# Antibody Fv variants against a PrtN family protein

The target is a pyocin activator PrtN family protein from Pseudomonas oryzihabitans.

Target sequence: MNTLDQLRRAFDTPTPTITQVREKFFPNLQTDKYLLRLIRAGKVQLKADKLWDSPKSPYVVHLTDLAAFLDARAGQHQAPTAAAPDAAA

Starting Fv, numbered sequentially along each chain: VH: QVQLVQSGGGVVQPRRSLRLSCAASGFTFSDYSMHWVRQAPGKGLEWVAVIWALFNLKYYADSVKGRFTVSRDNSKNTLYLQMNSLRAEDTSVYYCARGKGDALSKLALNFALETWGQGTLVTVSS VL: QPVLTQPPSASGSPGQRVTISCSGSSSDIGHIRVNWYQQLPGTAPKLLIYSNNKRPSGVPDRFSGSKSGTSASLAISGLQSEDEAVYYCAAPDPSDIFTAVFGGGTKLTVL

Structure prediction before any mutation:
């Protein structure tokens, strides 16, 4: 099962909010504002977009972008093989 | 009862390799992130590496990047640390640890290390 | 400069309250949850406090955690001789939140 398929099982939407992403992946970060600051600074290389053009629109992350981010962070060991995740090096 | 039992330590010469094992029981091993933490004699704790549940994502401290590889075998409920190009400063007690979580949060990268192994001494000397 | 700084030692008498500080080098620590570990002599560390102030099952309520600004604190009330240990704070590294750091540890002596 690839990263995107596992994310689809974990989230009920293709566009989870930044709150949902933070609570599920980054439980040690206390606020959405801090996660967004890390994204803007390039320290978390993830895209966060507004659903519509308004200050009140929530920030969301597309699952395809989240999958690409996770695969890039993991390096080549996980993305190309679909091998058992626990294969010894 | 949740347990982590470690093996594979010993005395090794510099620039050689060693693999540590951490056998898990009493929980669904594949649902948890697993970590390595080390402690040089008389010193404090140093976080070394993590492997996430399900995604096989791996992260390392700068001090070991490129030399150490964390891996897991879910069919054997075993976590591994492959240590290559060993140096004298790698001399430490190595602990495996399970991140806090449950089946609903198995995607989380959790640095609250709830369960620890007994530790395995690795001595790098000539 | 270490990411998390702890005093190297602390002491107290039985029954007293002692606090151990953990100071972040960066304001980012105010936005990151801190965990605490107890290491008794000759043993593996034990999770004592997580998410700044939460106790795992089995940890007595005389242990408490808090965080204010860039400083976290562990408090031990009703100090007992078996509390003599080294205490570590830990958090994700603000420079790379996929990795973690420990403070240098505080050796608590019970007088």

All structures and outcomes here are model predictions, and none comes from an experiment.

## CDR-L1 and the target's Pro27–Tyr34 stretch

The outcome of heavy N110H + light D28W is no real change in predicted binding. Light Trp28 lies against target Tyr34 but lacks the aspartate's hydrogen bond to it. As the binder shifts, heavy His110 meets target Pro27 and light His31 bonds to target Thr31, so gains may offset the loss. The starting Fv remains the parent, the best design so far.

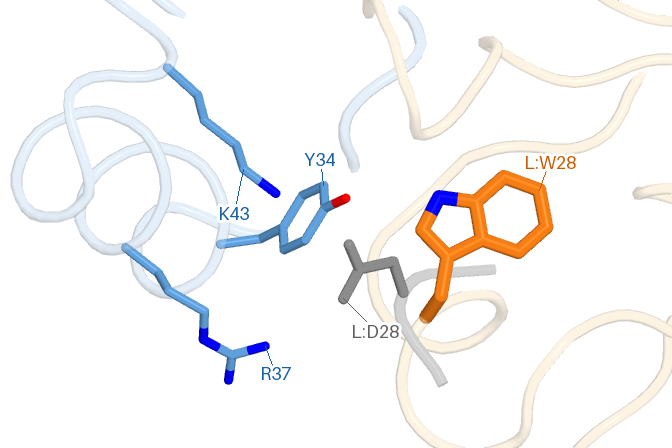
Light D28W near target Tyr34, Arg37 and Lys43, with the old side chain gray, the new one orange and target residues blue. Throughout, dashed lines are the polar contacts of just the one model drawn; the discussion ignores those that don't recur across predictions.

In the heavy L57V + heavy F111Y + light H31K variant, the modelled hold on the target is essentially unchanged. The shorter heavy Val57 withdraws from target Leu70 and Ala74, though heavy Phe55 now reaches Leu70. Heavy Tyr111 only grazes target Asn28, as phenylalanine did. Light Lys31 preserves the backbone hydrogen bond to target Gln30, which needs no particular side chain. The parent stands.

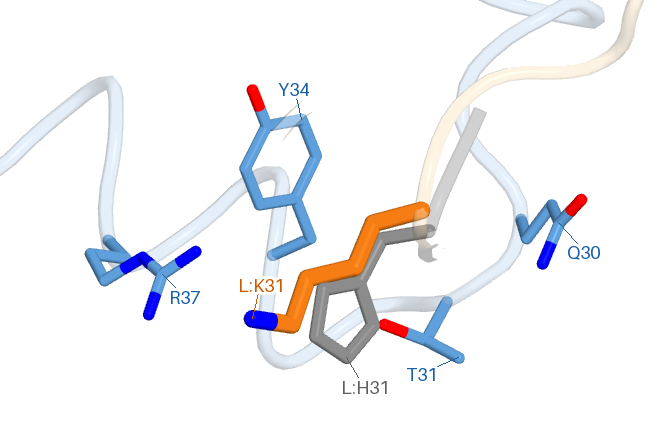
Light H31K beside target Gln30, Thr31, Tyr34 and Arg37.

Once heavy Y59H + light R33Q + light F98L is introduced, the Fv becomes a weaker predicted binder. Heavy His59 lets go of target Arg73, and light Leu98 misses target Phe26 and Phe69. Light Gln33 removes a positive charge near target Arg22 but forfeits a hydrogen bond to the Pro27 backbone. Lost aromatic packing is a plausible cause, and the variant is dropped.

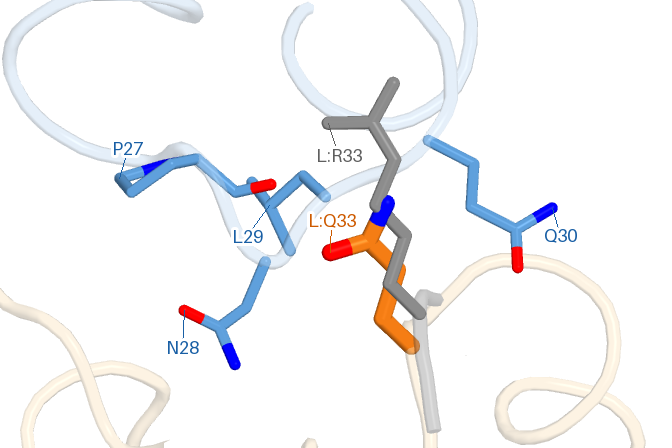
Light R33Q beside target Pro27, Asn28, Leu29 and Gln30.

The outcome of heavy L107A + light R33Y is a gain in predicted binding. Light Tyr33 keeps the backbone bond to target Asn28 and rests against Asn28 and Gln30, without a like charge near Arg22. Heavy Ala107, in CDR-H3, trades target Ala10 and Lys24 for Pro27. Relief of repulsion may help, but glutamine also removed that charge, so the ring or the alanine may matter too. This variant becomes the parent.

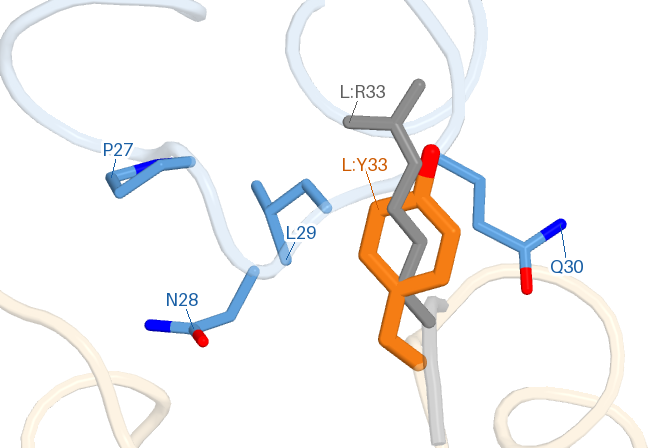
Light R33Y with target Pro27, Asn28, Leu29 and Gln30.

## CDR-H2 at the target's helices, and neighboring loops

In the heavy L54G + heavy F55D + light N52M variant, the computed hold is much weaker. Heavy Phe55 covers target Thr3, Gln6, Leu7 and Phe25, a largely nonpolar patch that aspartate cannot fill. Heavy Gly54 adds little, and light Met52 loses the hydrogen bond to target Gln30. Heavy Ala108 also loses its backbone bond to target Lys24. The damage is spread widely, and the parent is kept.

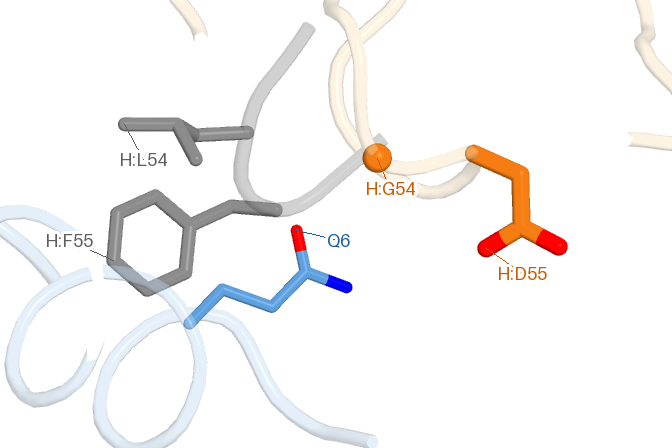
Heavy F55D + L54G near target Gln6, with the old binder laid onto the new pose.

Once light I32T + light Y33W + light F98L is introduced, the Fv is predicted to bind far more weakly. The small, polar light Thr32 leaves target Tyr34 for Asn28, and light Leu98 again falls short of target Phe69. Light Trp33 adds a hydrogen bond to the target's Leu29 backbone, which apparently cannot make up for the reduced packing. Nothing is carried forward.

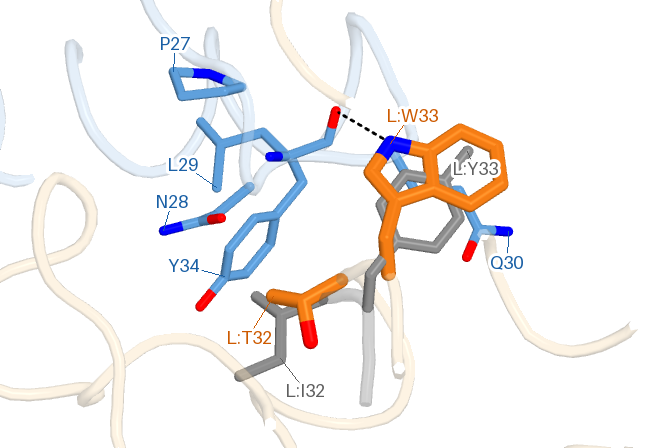
Light Y33W + I32T among target Pro27, Asn28, Leu29, Gln30 and Tyr34.

The outcome of heavy L109V + heavy F111M + light D28K is a loss of predicted binding. Heavy position 109 is marginal with either residue, but heavy Met111 gives up the packing and backbone hydrogen bond that phenylalanine had with target Asn28. Light Lys28 touches target Tyr34 without bonding to it, and may be repelled by nearby Arg37. The parent stays.

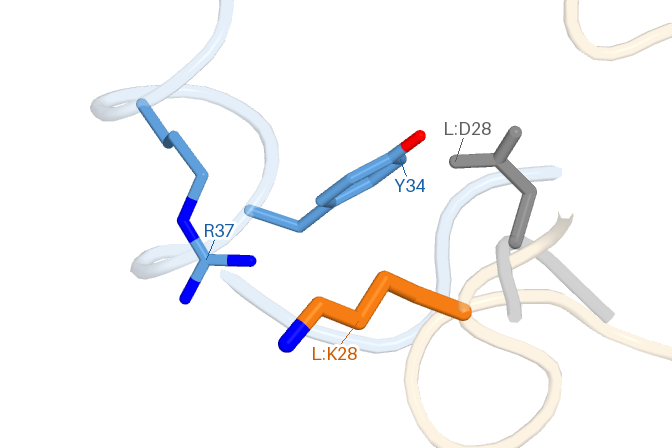
Light D28K near target Tyr34 and Arg37.

In the heavy F55D + heavy Y59S + light I32F variant, the modelled hold is stronger. Light Phe32 spans target Leu29 and Tyr34, where isoleucine reached only Tyr34. Heavy Ser59 replaces packing against target Arg73 and His77 with a hydrogen bond to Arg73. Heavy Asp55 again vacates the nonpolar patch, while heavy Leu54 and Asn56 pick up target Gln6 and Thr3. Evidently that vacancy can be offset. All three substitutions enter the new parent.

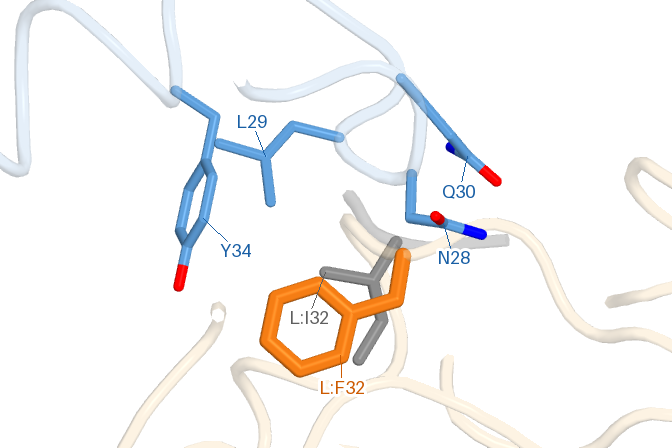
Light I32F beside target Asn28, Leu29, Gln30 and Tyr34.

## CDR-H3 along the target's Glu23 and Lys24, with CDR-H2 and the light chain

Once heavy K106E + light F32Y is introduced, the Fv becomes a much weaker predicted binder. Heavy Glu106 loses the backbone hydrogen bond to target Lys24 and brings a negative charge near Glu23, although heavy Ala103 gains a bond to Lys24. Light Tyr32 retains target Leu29 and Tyr34. Charge repulsion or a poorly accommodated hydroxyl could contribute, but the contacts do not explain so large a drop. The variant is discarded.

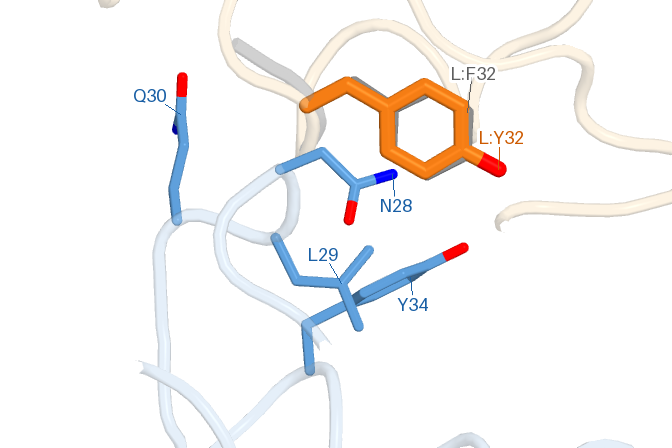
Light F32Y with target Asn28, Leu29, Gln30 and Tyr34.

The outcome of heavy D55F + heavy A107R + light P92G is a gain in computed binding. The restored heavy Phe55 covers target Thr3, Gln6, Leu7, Phe25 and Leu70. Heavy Arg107 moves from target Pro27 to lie along Glu23, a suitable charge pairing though no salt bridge appears. Light Gly92 mostly releases target Asn28. The binder resettles, and light Asp28 forms a salt bridge with target Arg37. Refilling the nonpolar patch probably helps, and the whole set becomes the parent.

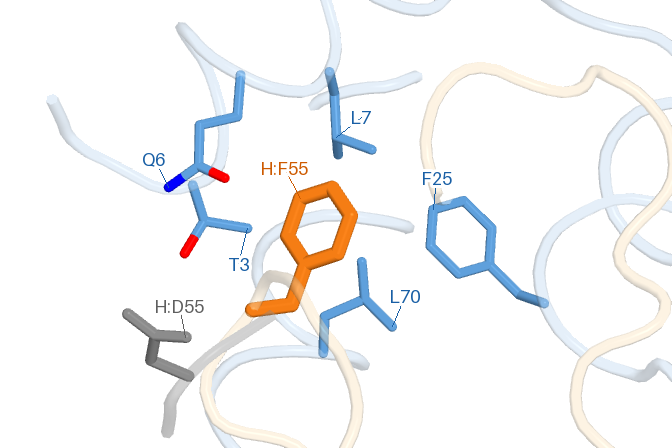
Heavy D55F against target Thr3, Gln6, Leu7, Phe25 and Leu70, with the old binder laid onto the new pose.

In the heavy L54A + heavy R107F + light F32I variant, the predicted hold is weaker. Heavy position 54 stays peripheral, while heavy Phe107 leaves target Glu23 for Ala10 and Phe25. Light Ile32 keeps target Tyr34 but not Asn28 or Leu29. Backbone hydrogen bonds to target Asn28 pass from CDR-L3 to CDR-H3. Losing either the ring's reach or the arginine's charge could be responsible. The parent is retained.

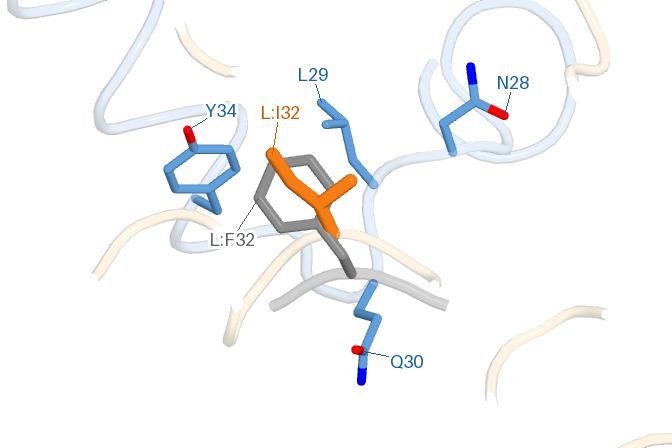
Light F32I near target Asn28, Leu29, Gln30 and Tyr34.

Once heavy F55W + heavy S59R + light Y33K is introduced, modelled binding becomes far weaker. CDR-H2 is displaced: heavy Trp55 lands on target Phe69, Ala72 and Pro85, and heavy Arg59 reaches Asp86 near the target's C-terminus. Heavy Trp52 loses target Phe25. The larger side chains may not fit the original site, and light Lys33 puts a positive charge back near target Arg22. None is adopted.

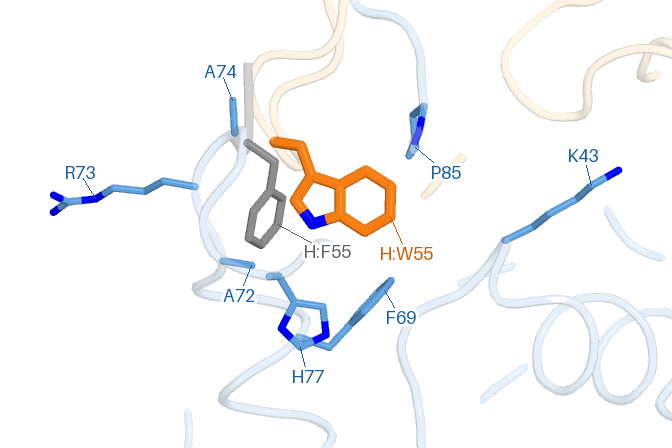
Heavy F55W with target Lys43, Phe69, Ala72, Arg73, Ala74, His77 and Pro85, the old binder laid onto the new pose.

## The light loops around target Leu29 and Tyr34, and their heavy-chain partners

The outcome of heavy L54H + light D28M + light G30S is no real change in predicted binding. Heavy His54 and light Ser30 only skim the target, like the residues they replace. Light Met28 abandons both target Tyr34 and the salt bridge to Arg37. Those contacts therefore seem dispensable, perhaps because water competes well for polar groups at an interface's edge. The parent stands.

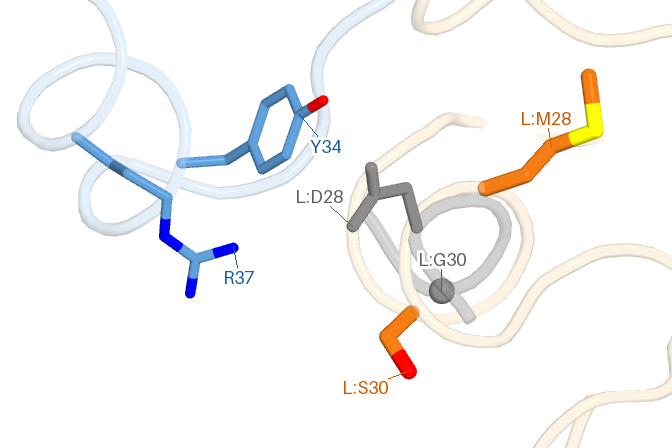
Light D28M + G30S near target Tyr34 and Arg37.

In the heavy F111H + light H31D + light I97M variant, the computed hold is much weaker. Heavy His111 still meets target Pro27 and Asn28. Light Asp31 keeps its hydrogen bonds but no longer lies against target Thr31, and light Asp28 disengages. Light Met97 retains target Phe26, Leu29 and Leu38 and adds Tyr34, but loses the backbone bond to Asn28. A flexible methionine may seat CDR-L3 less firmly than isoleucine, though no single cause is clear. The variant is set aside.

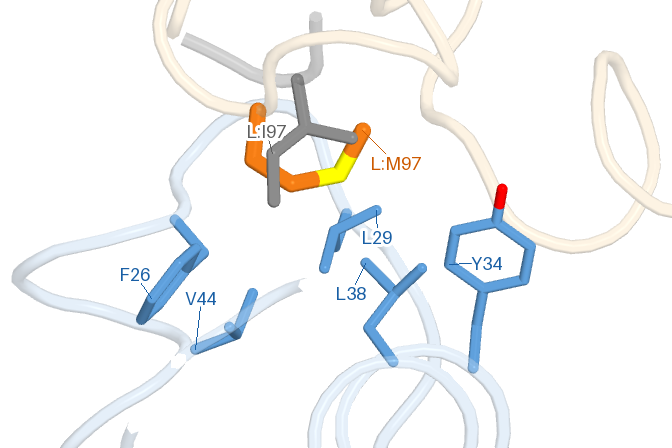
Light I97M among target Phe26, Leu29, Tyr34, Leu38 and Val44.

Once heavy L104P + light F32V is introduced, the Fv is expected to bind far more weakly. Light Val32 appears too short for the space between target Asn28, Leu29 and Tyr34, and neighboring light His31 loses target Thr31. Heavy Leu104 had little contact to lose, but proline could distort the CDR-H3 backbone. The parent is kept.

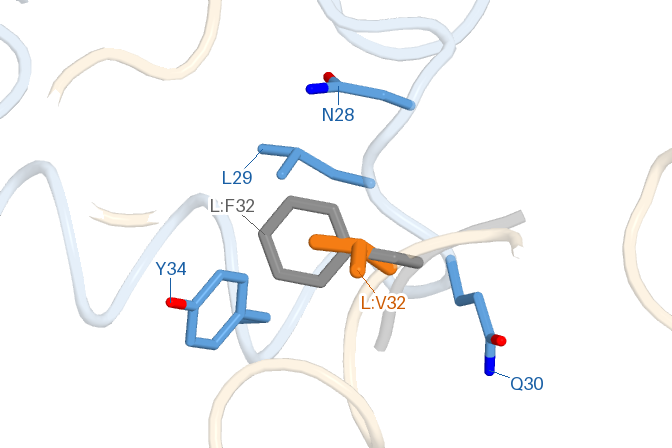
Light F32V beside target Asn28, Leu29, Gln30 and Tyr34.

The outcome of heavy S105T + light Y33W is no appreciable change in modelled binding. The binder shifts, and heavy Thr105 loses the backbone hydrogen bond to target Lys24. Light Trp33 keeps target Asn28 and Gln30 and again bonds to the Leu29 backbone. Tryptophan thus looks tolerable here, which points to I32T or F98L as the likelier problem in its earlier variant. The parent stays.

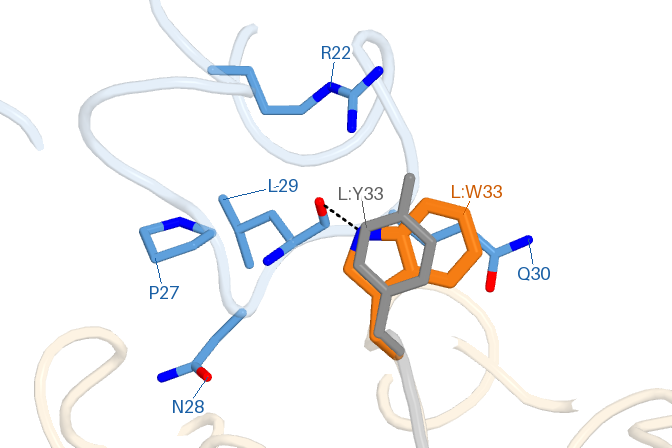
Light Y33W with target Arg22, Pro27, Asn28, Leu29 and Gln30.

In the heavy W52L + light F32W variant, the predicted hold is much weaker. Heavy Trp52 rests against target Phe25 and Pro27, whereas leucine makes no lasting contact. Light Trp32 touches the same residues as phenylalanine, but its bulk may disturb its neighbors: light His31 eases off target Thr31, and light Ile97 loses its backbone bond to Asn28. Neither substitution is kept.

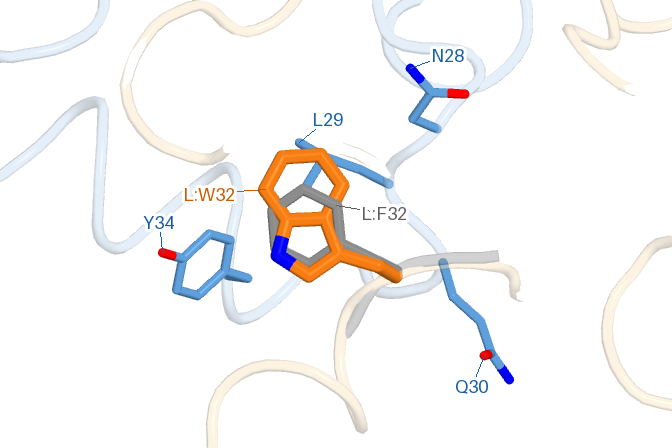
Light F32W beside target Asn28, Leu29, Gln30 and Tyr34.

## The interface as a whole

The best design is the parent produced by heavy D55F + heavy A107R + light P92G. It differs from the start by heavy Y59S + heavy L107R + light I32F + light R33Y + light P92G. Its predicted binding is far better than the starting Fv's, and its interface is modelled with confidence.

Final Fv: VH: QVQLVQSGGGVVQPRRSLRLSCAASGFTFSDYSMHWVRQAPGKGLEWVAVIWALFNLKSYADSVKGRFTVSRDNSKNTLYLQMNSLRAEDTSVYYCARGKGDALSKRALNFALETWGQGTLVTVSS VL: QPVLTQPPSASGSPGQRVTISCSGSSSDIGHFYVNWYQQLPGTAPKLLIYSNNKRPSGVPDRFSGSKSGTSASLAISGLQSEDEAVYYCAAGDPSDIFTAVFGGGTKLTVL

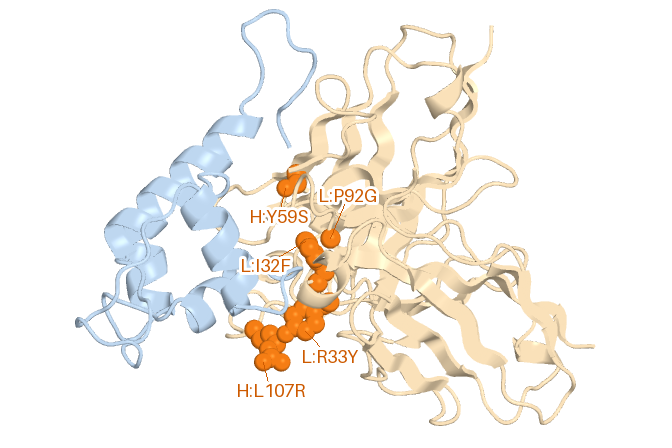
The whole final complex, with the target pale blue, the binder pale orange and side chains that differ from the start as orange spheres.

Because substitutions came in groups, preferences at single positions are inferences. The predictions favor a binder that grips the target from Glu23 to Tyr34 with hydrogen bonds, many involving backbone, and surrounds these with well-sized nonpolar groups. On the heavy chain, that means Trp52 against target Phe25 and Pro27, Phe55 across Leu7, Phe25 and Leu70, and an aromatic residue at 111 near Asn28. A small serine at heavy 59 and an arginine at heavy 107, beside target Glu23, also suit the site.

On the light chain, the predictions favor Phe32 between target Leu29 and Tyr34, an uncharged aromatic at 33 against Gln30, and Ile97 and Phe98 around target Phe26. Light 28 and 30 and heavy 54 appear more permissive.

The predictions argue against replacing light Phe32 with a smaller residue or a larger ring, and against shrinking heavy Trp52 or light Phe98. They also discourage bulkier residues at heavy 55 and 59 together, positive charge near target Arg22 or Arg37, negative charge near target Glu23, and proline at heavy 104.